# Reviewing nanobody substitutions against the histidine utilization repressor

## The starting design

The starting design was a 113-residue nanobody (VHH) modelled against the histidine utilization repressor from Alphaproteobacteria. Every structure and binding outcome described here was computed, not measured.

Target sequence: MTLSLHERIRTDIETGILSGKLAPDQRIPVEHELMEVYGCSRMTVNKALSALVAAGLIDRRKRAGSFVARPKVDSMVLDVPDLAAEVAKRGGVYGYRLLIRKVRAPDRDKGEEQALAGTGKLLQIDGIHLADGVPLAVERRLISLAAVPAIEEIDPEVESPGGWLLRHVPWTEAETRISAVPAEGETATLLGVGPTTPCLLVERQTWRGKERITSVQQYFLGDQYSLVARFGHGVPAK

Starting binder sequence: EVQLVESGGGVVQPGGSLRLSCVASRIDVSLSLIAWYRQTPGNQRDWLATIRDDGNTQYADSVKGRFTVSRDNAKNTVYLQMNSLRPEDTALYYCRDFLGNYWGQGTLVTVSS

Computed backbone of the complex, before any changes:
């Protein structure tokens, strides 16, 4: 089946944009050129261009023509993940195993712990995230008891500390650092892998305004987990 | 840096024929919409013919029946076969990657007795 001319025009331009042949801010050929080259009416060209505008792939600029839209880079910021939801999305069964639950003073040699604690103490809550009973990630988490006193009452067997924080504690800003590191020592043992097995180390700090909420380190097995970001001016996902 | 290089221009008598070539680099002509244009001094470039990636062609009324656009994918080259040439066909001929907006430098065709 051959495409209609308006679908052909739309597809040609769309493919050019998605492949990088047409760069952001590049001018789309003017309507009369499209009419000539494709052998079609102005209404056919307008139908194709309107579909591209609706999809966010081009912008019309009054009296200047149509241009390839510039993607918004800010829309690619990694969100704070809900691992239980992510495992369930893949058809798996999420689990969490508590390793350490301890209220303690911040380490006096670690300024980041002191900043997190503020005037209070820290809840250290370490655990293993499981997918279908198999270790997915080892997590080491500190939570400010000054900022989140209610966290002392949670049941980690009902809800992981991260999941509880996402649902019950407002946050305004997060900083995430992702590194490749070898699994070492206790982390390798807890993950059930040999030393030097590649891991993704995700480190995150979370704020509510100027108040620090939590600091977490998560060691994911590199062959079991990946972080994916997609960006550009595509058709919105459902 | 996409490059398009036209060749095959020259001097020919009315009624004669020429075949122009457009050799592309850094793009694949089999995946591109390539168009031919011509320009006389003091005028805008006039569209003549197009070949699409699916092989479909379009022609301006002024050259329909006399000019044929074709493609050799192995050589990454688009051709314009010009038959029954007339003095008014005298012009500088360009090929263009239509969507990418890349132009060649042109090749001169002169039709005179």
């Amino acid at each position: 089946m051959t495409l209609s001319l308006h679908e052909r025009i739309r597809t040609d331009i769309e493919t050019g944009i998605l492949s990088g042949k047409l760069a952001p801010d590049q001018r789309i050929p003017v309507e009369h050129e499209l009419m000539e080259v494709y052998g079609c009416s102005r209404m056919t060209v307008n139908k194709a261009l309107s579909a591209l505008v609706a999809a966010g792939l081009i912008d019309r600029r009054k009296r200047a023509g149509s241009f390839v839209a510039r993607p918004k880079v800010d829309s690619m910021v990694l969100d704070v993940p809900d691992l239980a939801a992510e495992v369930a999305k893949r058809g798996g069964v999420y689990g969490y195993r508590l390793l350490i639950r301890k209220v303690r003073a911040p380490d006096r040699d670690k300024g980041e712990e002191q900043a997190l604690a503020g005037t209070g103490k820290l809840l250290q809550i370490d655990g293993i995230h499981l997918a279908d009973g198999v270790p997915l990630a080892v997590e080491r988490r500190l939570i400010s008891l000054a900022a989140v006193p209610a966290i002392e009452e949670i049941d980690p067997e009902v809800e992981s500390p991260g999941g509880w924080l996402l649902r019950h504690v407002p946050w305004t800003e997060a900083e995430t650092r992702i590194s490749a590191v070898p699994a070492e020592g206790e982390t390798a043992t807890l993950l059930g892998v040999g030393p030097t097995t590649p891991c993704l180390l995700v480190e995150r700090q979370t704020w509510r305004g100027k108040e620090r909420i939590t600091s977490v380190q998560q060691y994911f097995l590199g062959d079991q987990y990946s972080l994916v970001a997609r960006f550009g001016h595509g058709v919105p996902a459902k | 840096e996409v490059q398009l290089v036209e060749s095959g221009g020259g001097v020919v008598q009315p009624g004669g024929s020429l075949r122009l070539s457009c050799v592309a680099s850094r793009i694949d002509v089999s995946l591109s919409l390539i168009a031919w244009y011509r320009q006389t001094p003091g005028n805008q470039r006039d569209w003549l013919a197009t070949i699409r990636d699916d092989g479909n062609t379009q022609y301006a009324d002024s050259v329909k029946g006399r000019f044929t656009v074709s493609r050799d994918n192995a050589k990454n080259t688009v051709y314009l076969q010009m038959n029954s040439l007339r003095p008014e066909d005298t012009a500088l001929y360009y090929c263009r990657d239509f969507l990418g907006n890349y132009w060649g430098q042109g090749t001169l065709v002169t039709v005179s007795s």

Residues are numbered sequentially along each chain, without an antibody numbering scheme.

The binder sat on a largely helical face of the target. In CDR3, F98 lay against target P29, E33, L34 and V37, while L99 rested on target D12 and hydrogen-bonded through its backbone to target Q26. Binder R96 and D97 formed salt bridges with target E33 and K21, respectively.

Binder L33 in CDR1, framework W47, and T50, R52 and Q58 in CDR2 gathered around the target stretch from E36 to G39. Binder D53 and D54 paired with target R8, although R52 also lay near that arginine and D53 near the acidic target D12.

Each candidate was built on the best design so far, called the template, and compared with it.

## F98S and L99I

Given F98S and L99I in CDR3, the binder was predicted to bind far worse. The candidate had no reliable pose, so its contacts could not be read. Serine removed the ring that had covered target P29, L34 and V37, and isoleucine added a branch beside the backbone that bonded to target Q26. Either could have unsettled the loop. Neither was kept.

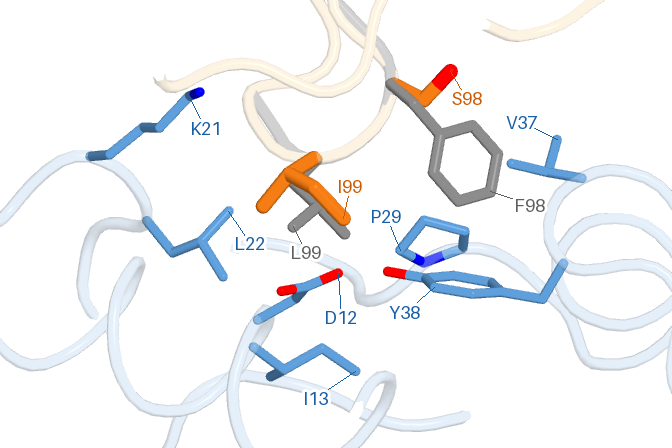
F98S and L99I laid onto the template's pose near target D12, P29 and V37, with old side chains gray, new ones orange and target residues blue. Throughout, dashed lines are the polar contacts of just the one model drawn; the text counts only contacts that most of the models share.

## R96K and G100Y

Evaluating R96K with G100Y in CDR3 suggested poorer binding. Lysine kept the charge at binder position 96 but lost the salt bridge to target E33. Y100 leaned on target G16, K21 and L22, where glycine had made little contact, yet binder D97 lost its bridge to K21. The added surface apparently did not repay the lost charge pairs, and the template stood.

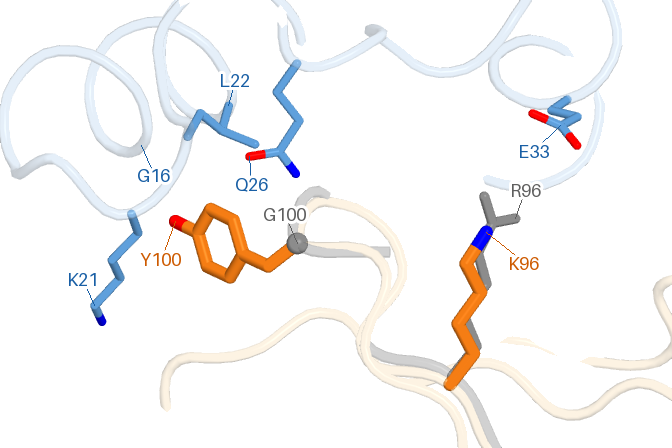
R96K and G100Y with target G16, K21, L22, Q26 and E33.

## F98K

F98K in CDR3 greatly weakened predicted binding. No dependable pose emerged. As a lone substitution, it showed directly that this position mattered. Lysine might seem a partner for target E33, but the rest of the pocket, target P29, L34 and V37, was nonpolar and probably suited an aromatic ring much better than a charge. F98 stayed.

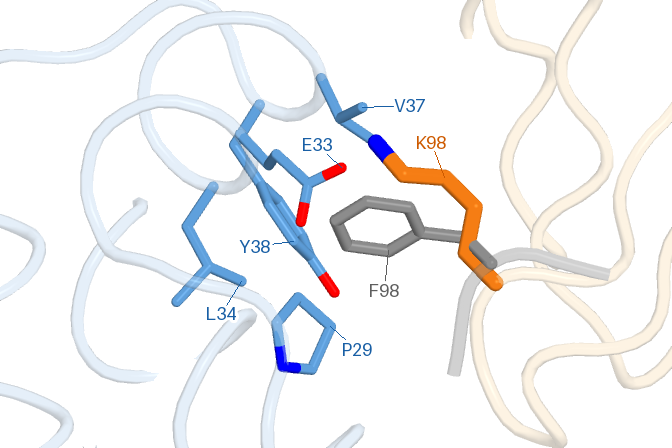
F98K laid onto the template's pose beside target P29, E33, L34, V37 and Y38.

## S32Y and Q58D

After S32Y in CDR1 and Q58D in CDR2, computed affinity fell. Y32 lay against target K21, which serine had only grazed, but the shorter, acidic D58 gave up glutamine's contact with target Y38 and G39. Binder R52 also shifted from target Y38 to R8, while L99 reached target I13. Losing cover on Y38 was a plausible cost, though the substitutions were not tested apart. Both were dropped.

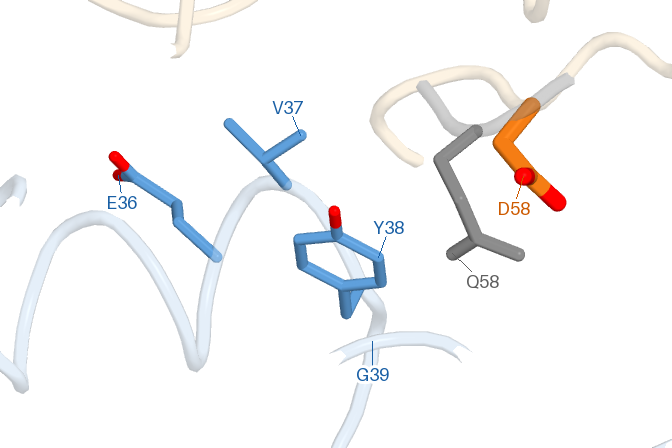
Q58D beside target E36, V37, Y38 and G39.

## R52H and D53S

The next candidate combined R52H and D53S in CDR2, and modelled binding improved. Histidine kept arginine's contact with target Y38 without holding a positive charge near target R8. Serine gave up the salt bridge to R8 but also took a negative charge away from target D12. Elsewhere, binder T50 gained a hydrogen bond to the backbone of target V37, and L99 contacted target I13.

Relief of like-charge repulsion may have outweighed the lost bridge. The pair entered the template.

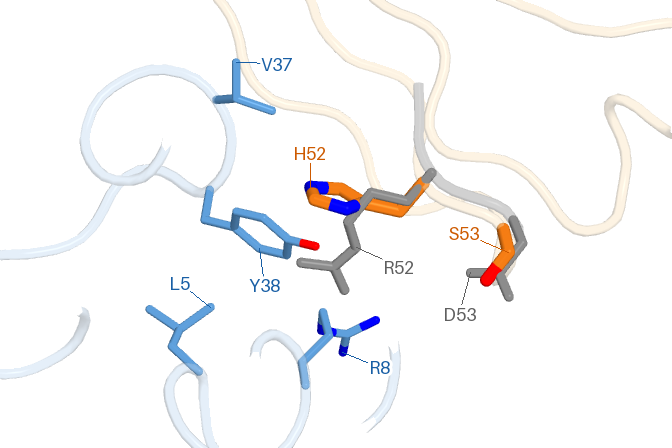
R52H and D53S with target L5, R8, V37 and Y38.

## T50A and Q58K

With T50A and Q58K in CDR2, the binder was expected to bind better. Alanine lost threonine's hydrogen bond and most of its contact with target V37, while K58 lay on target Y38 as glutamine had. Binder H52 now rested against V37, and in the resulting design it also hydrogen-bonded to that residue's backbone. A smaller residue at position 50 may have let histidine settle in, but neither substitution could be credited alone. Both were carried forward.

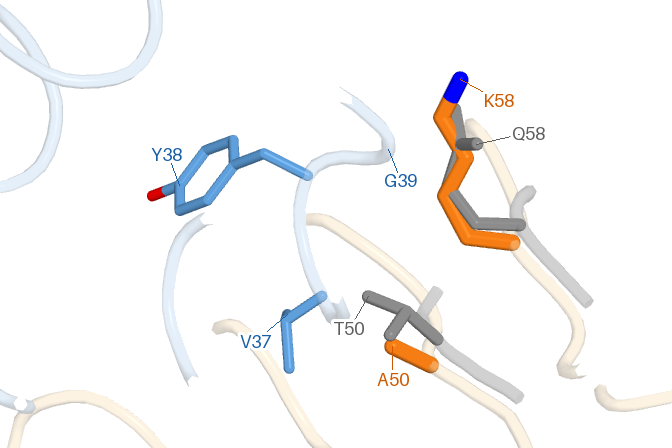
T50A and Q58K beside target V37, Y38 and G39.

## H52R and N101D

Modelling H52R in CDR2 with N101D in CDR3 pointed to poorer binding. Arginine still touched target Y38, but it lost histidine's packing and hydrogen bond at target V37 and brought positive charge back near target R8. D101 only brushed target Q26, and binder K58 gained contact with target G39. The result fitted a preference for histidine at position 52, although N101D could have contributed. The template was retained.

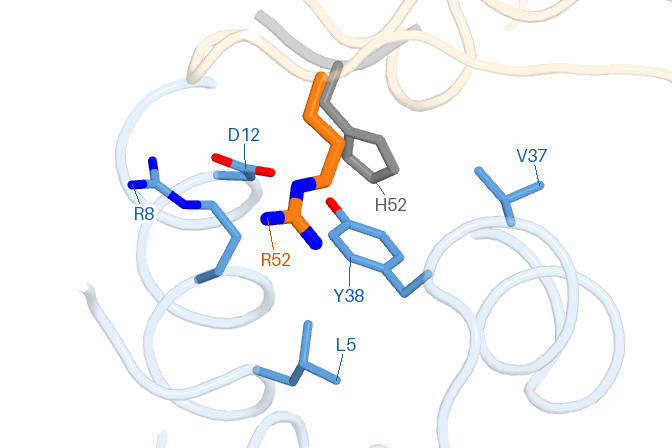
H52R with target L5, R8, D12, V37 and Y38.

## L31R and L33P

L31R and L33P in CDR1 left predicted binding about the same. L31 had hardly met target K21, and arginine found no stable partner. Proline had only glancing contact with target V37 and Y38, where leucine had packed. Binder F98 reached Y38 and K58 reached target G39, which may have compensated. With no clear gain, the pair was not adopted.

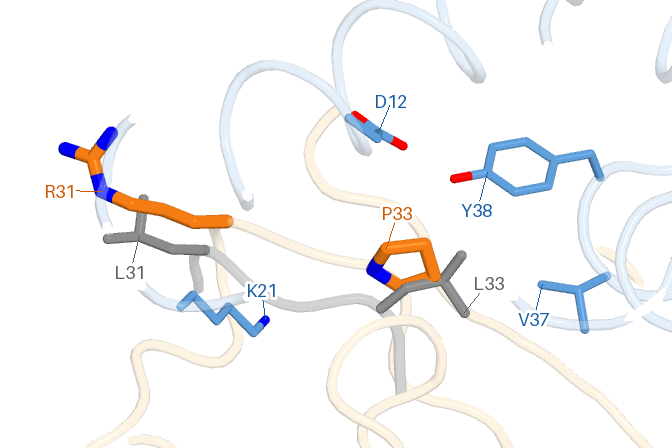
L31R and L33P near target D12, K21, V37 and Y38.

## S32W

With S32W in CDR1, computed affinity rose above the template's. Serine had scarcely reached target K21, whereas tryptophan spread across target T15, G16 and K21. Glycine leaves a helix surface open, and lysine offers a long nonpolar stem, so a broad ring probably fitted well here. Tyrosine, in an earlier pair that fared worse, had packed only against K21. This gain belonged to a single substitution, and W32 joined the template.

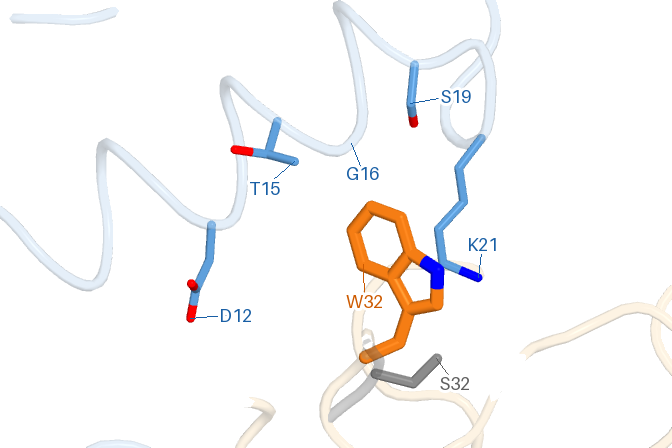
S32W with target D12, T15, G16, S19 and K21.

## L33G and F98L

This candidate paired L33G in CDR1 with F98L in CDR3, and modelled binding was greatly diminished. Glycine lost the contact with target V37 and Y38. L98 held only V37, letting go of target P29, E33 and L34. Binder L99 also lost its backbone bond to target Q26, while binder I27 picked up target K21. Thinning two side chains over the same nonpolar patch probably left it poorly covered. Neither was kept.

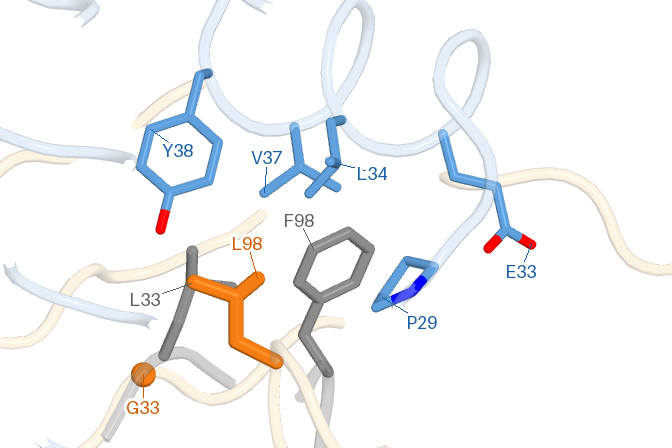
L33G and F98L with target P29, E33, L34, V37 and Y38.

## L33R and A50V

A binder carrying L33R in CDR1 and A50V in CDR2 was predicted to bind much worse. R33 made a salt bridge with target D12 and a hydrogen bond to target Y38, but no longer packed on V37 and Y38 as leucine had. V50 contacted target V37 more fully than alanine, and binder D54 left target R8.

The contacts did not readily explain so large a drop. Burying a charge or crowding position 50 might have been responsible. The template stood.

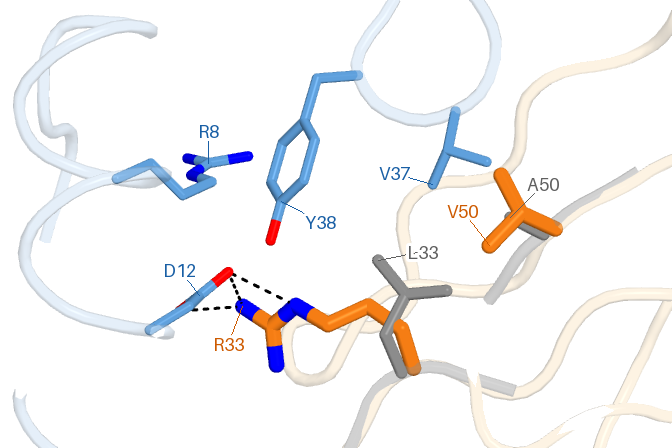
L33R and A50V with target R8, D12, V37 and Y38.

## L99R and G100P

Assessing L99R with G100P in CDR3 suggested far poorer binding. The candidate could not be placed with confidence. L99 had nestled against target D12, I13 and P29 with its backbone bonded to target Q26. Arginine put a charge into that partly nonpolar site, and proline restricted a backbone that glycine had left flexible. Either might have disrupted the loop, and both were discarded.

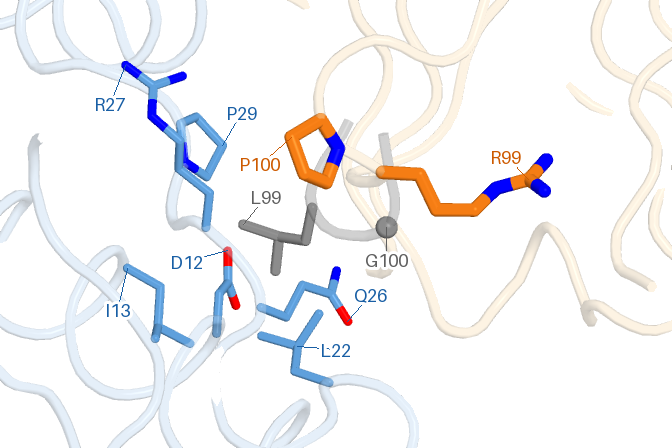
L99R and G100P laid onto the template's pose near target D12, I13, L22, Q26 and P29.

## W32S and K58Y

W32S in CDR1 with K58Y in CDR2 sharply weakened predicted binding. Returning to serine surrendered the packing on target T15, G16 and K21, undoing an earlier gain. Y58 touched target G39 as well as Y38, but evidently did not make up the loss and may have added to it. The template kept W32 and K58.

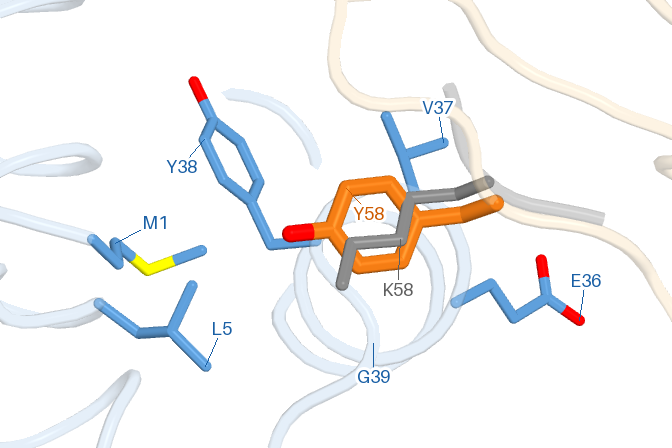
K58Y with target L5, E36, V37, Y38 and G39.

## D97E and L99F

Following D97E and L99F in CDR3, computed affinity decreased. E97 kept the salt bridge to target K21 and also packed against it. F99 preserved leucine's contacts and extended to target L34 and Y38. Elsewhere, binder A50 moved against target V37, but H52 lost its packing there and D54 left target R8. The larger CDR3 residues may have displaced CDR2. Neither was kept.

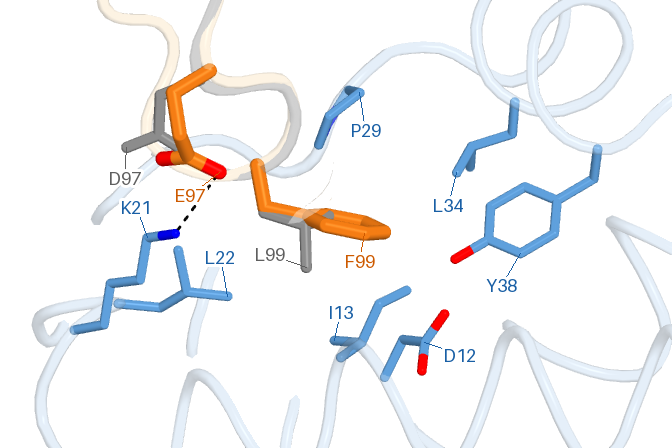
D97E and L99F with target D12, I13, K21, P29, L34 and Y38.

## The final design

The best design overall carried S32W, T50A, R52H, D53S and Q58K, with CDR3 unchanged. It was predicted to bind far better than the start, with a confidently modelled interface.

Final binder sequence: EVQLVESGGGVVQPGGSLRLSCVASRIDVSLWLIAWYRQTPGNQRDWLAAIHSDGNTKYADSVKGRFTVSRDNAKNTVYLQMNSLRPEDTALYYCRDFLGNYWGQGTLVTVSS

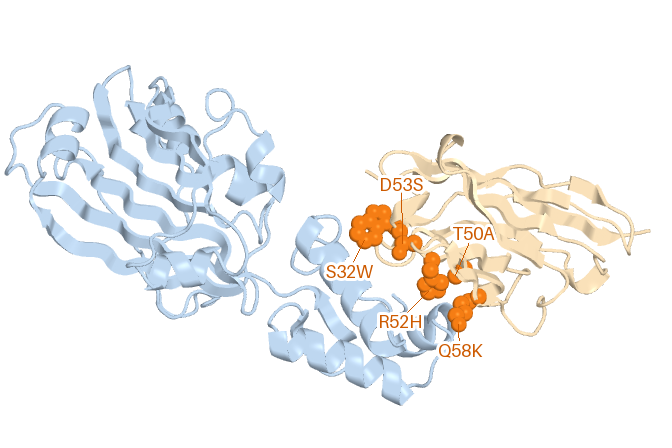
The final complex, with the target pale blue, the binder pale orange and side chains that differ from the start shown as orange spheres.

## What this target wants

The predictions favored an aromatic anchor at binder position 98, with phenylalanine covering target P29, E33, L34 and V37. Beside it, they favored L99 on target D12, I13 and P29, its backbone bonded to Q26, followed by a glycine. Binder R96 and D97 supplied the salt bridges to target E33 and K21. Every candidate that altered CDR3 fared worse, even with conservative substitutions, though most changed two residues at once.

In CDR1, the clearest preference was tryptophan at position 32, over target T15, G16 and K21. Around target V37 and Y38, the favored arrangement was binder L33, W47, a small A50, a hydrogen-bonding H52 and a long K58. Near target R8, a neutral S53 accompanied the retained D54.

The predictions argued against shrinking or charging position 98 and, less conclusively, against arginine at 33, 52 or 99 and aspartate at 58. An added salt bridge or wider contact was not enough by itself: several candidates gained one while disturbing the existing fit, and were predicted to bind worse.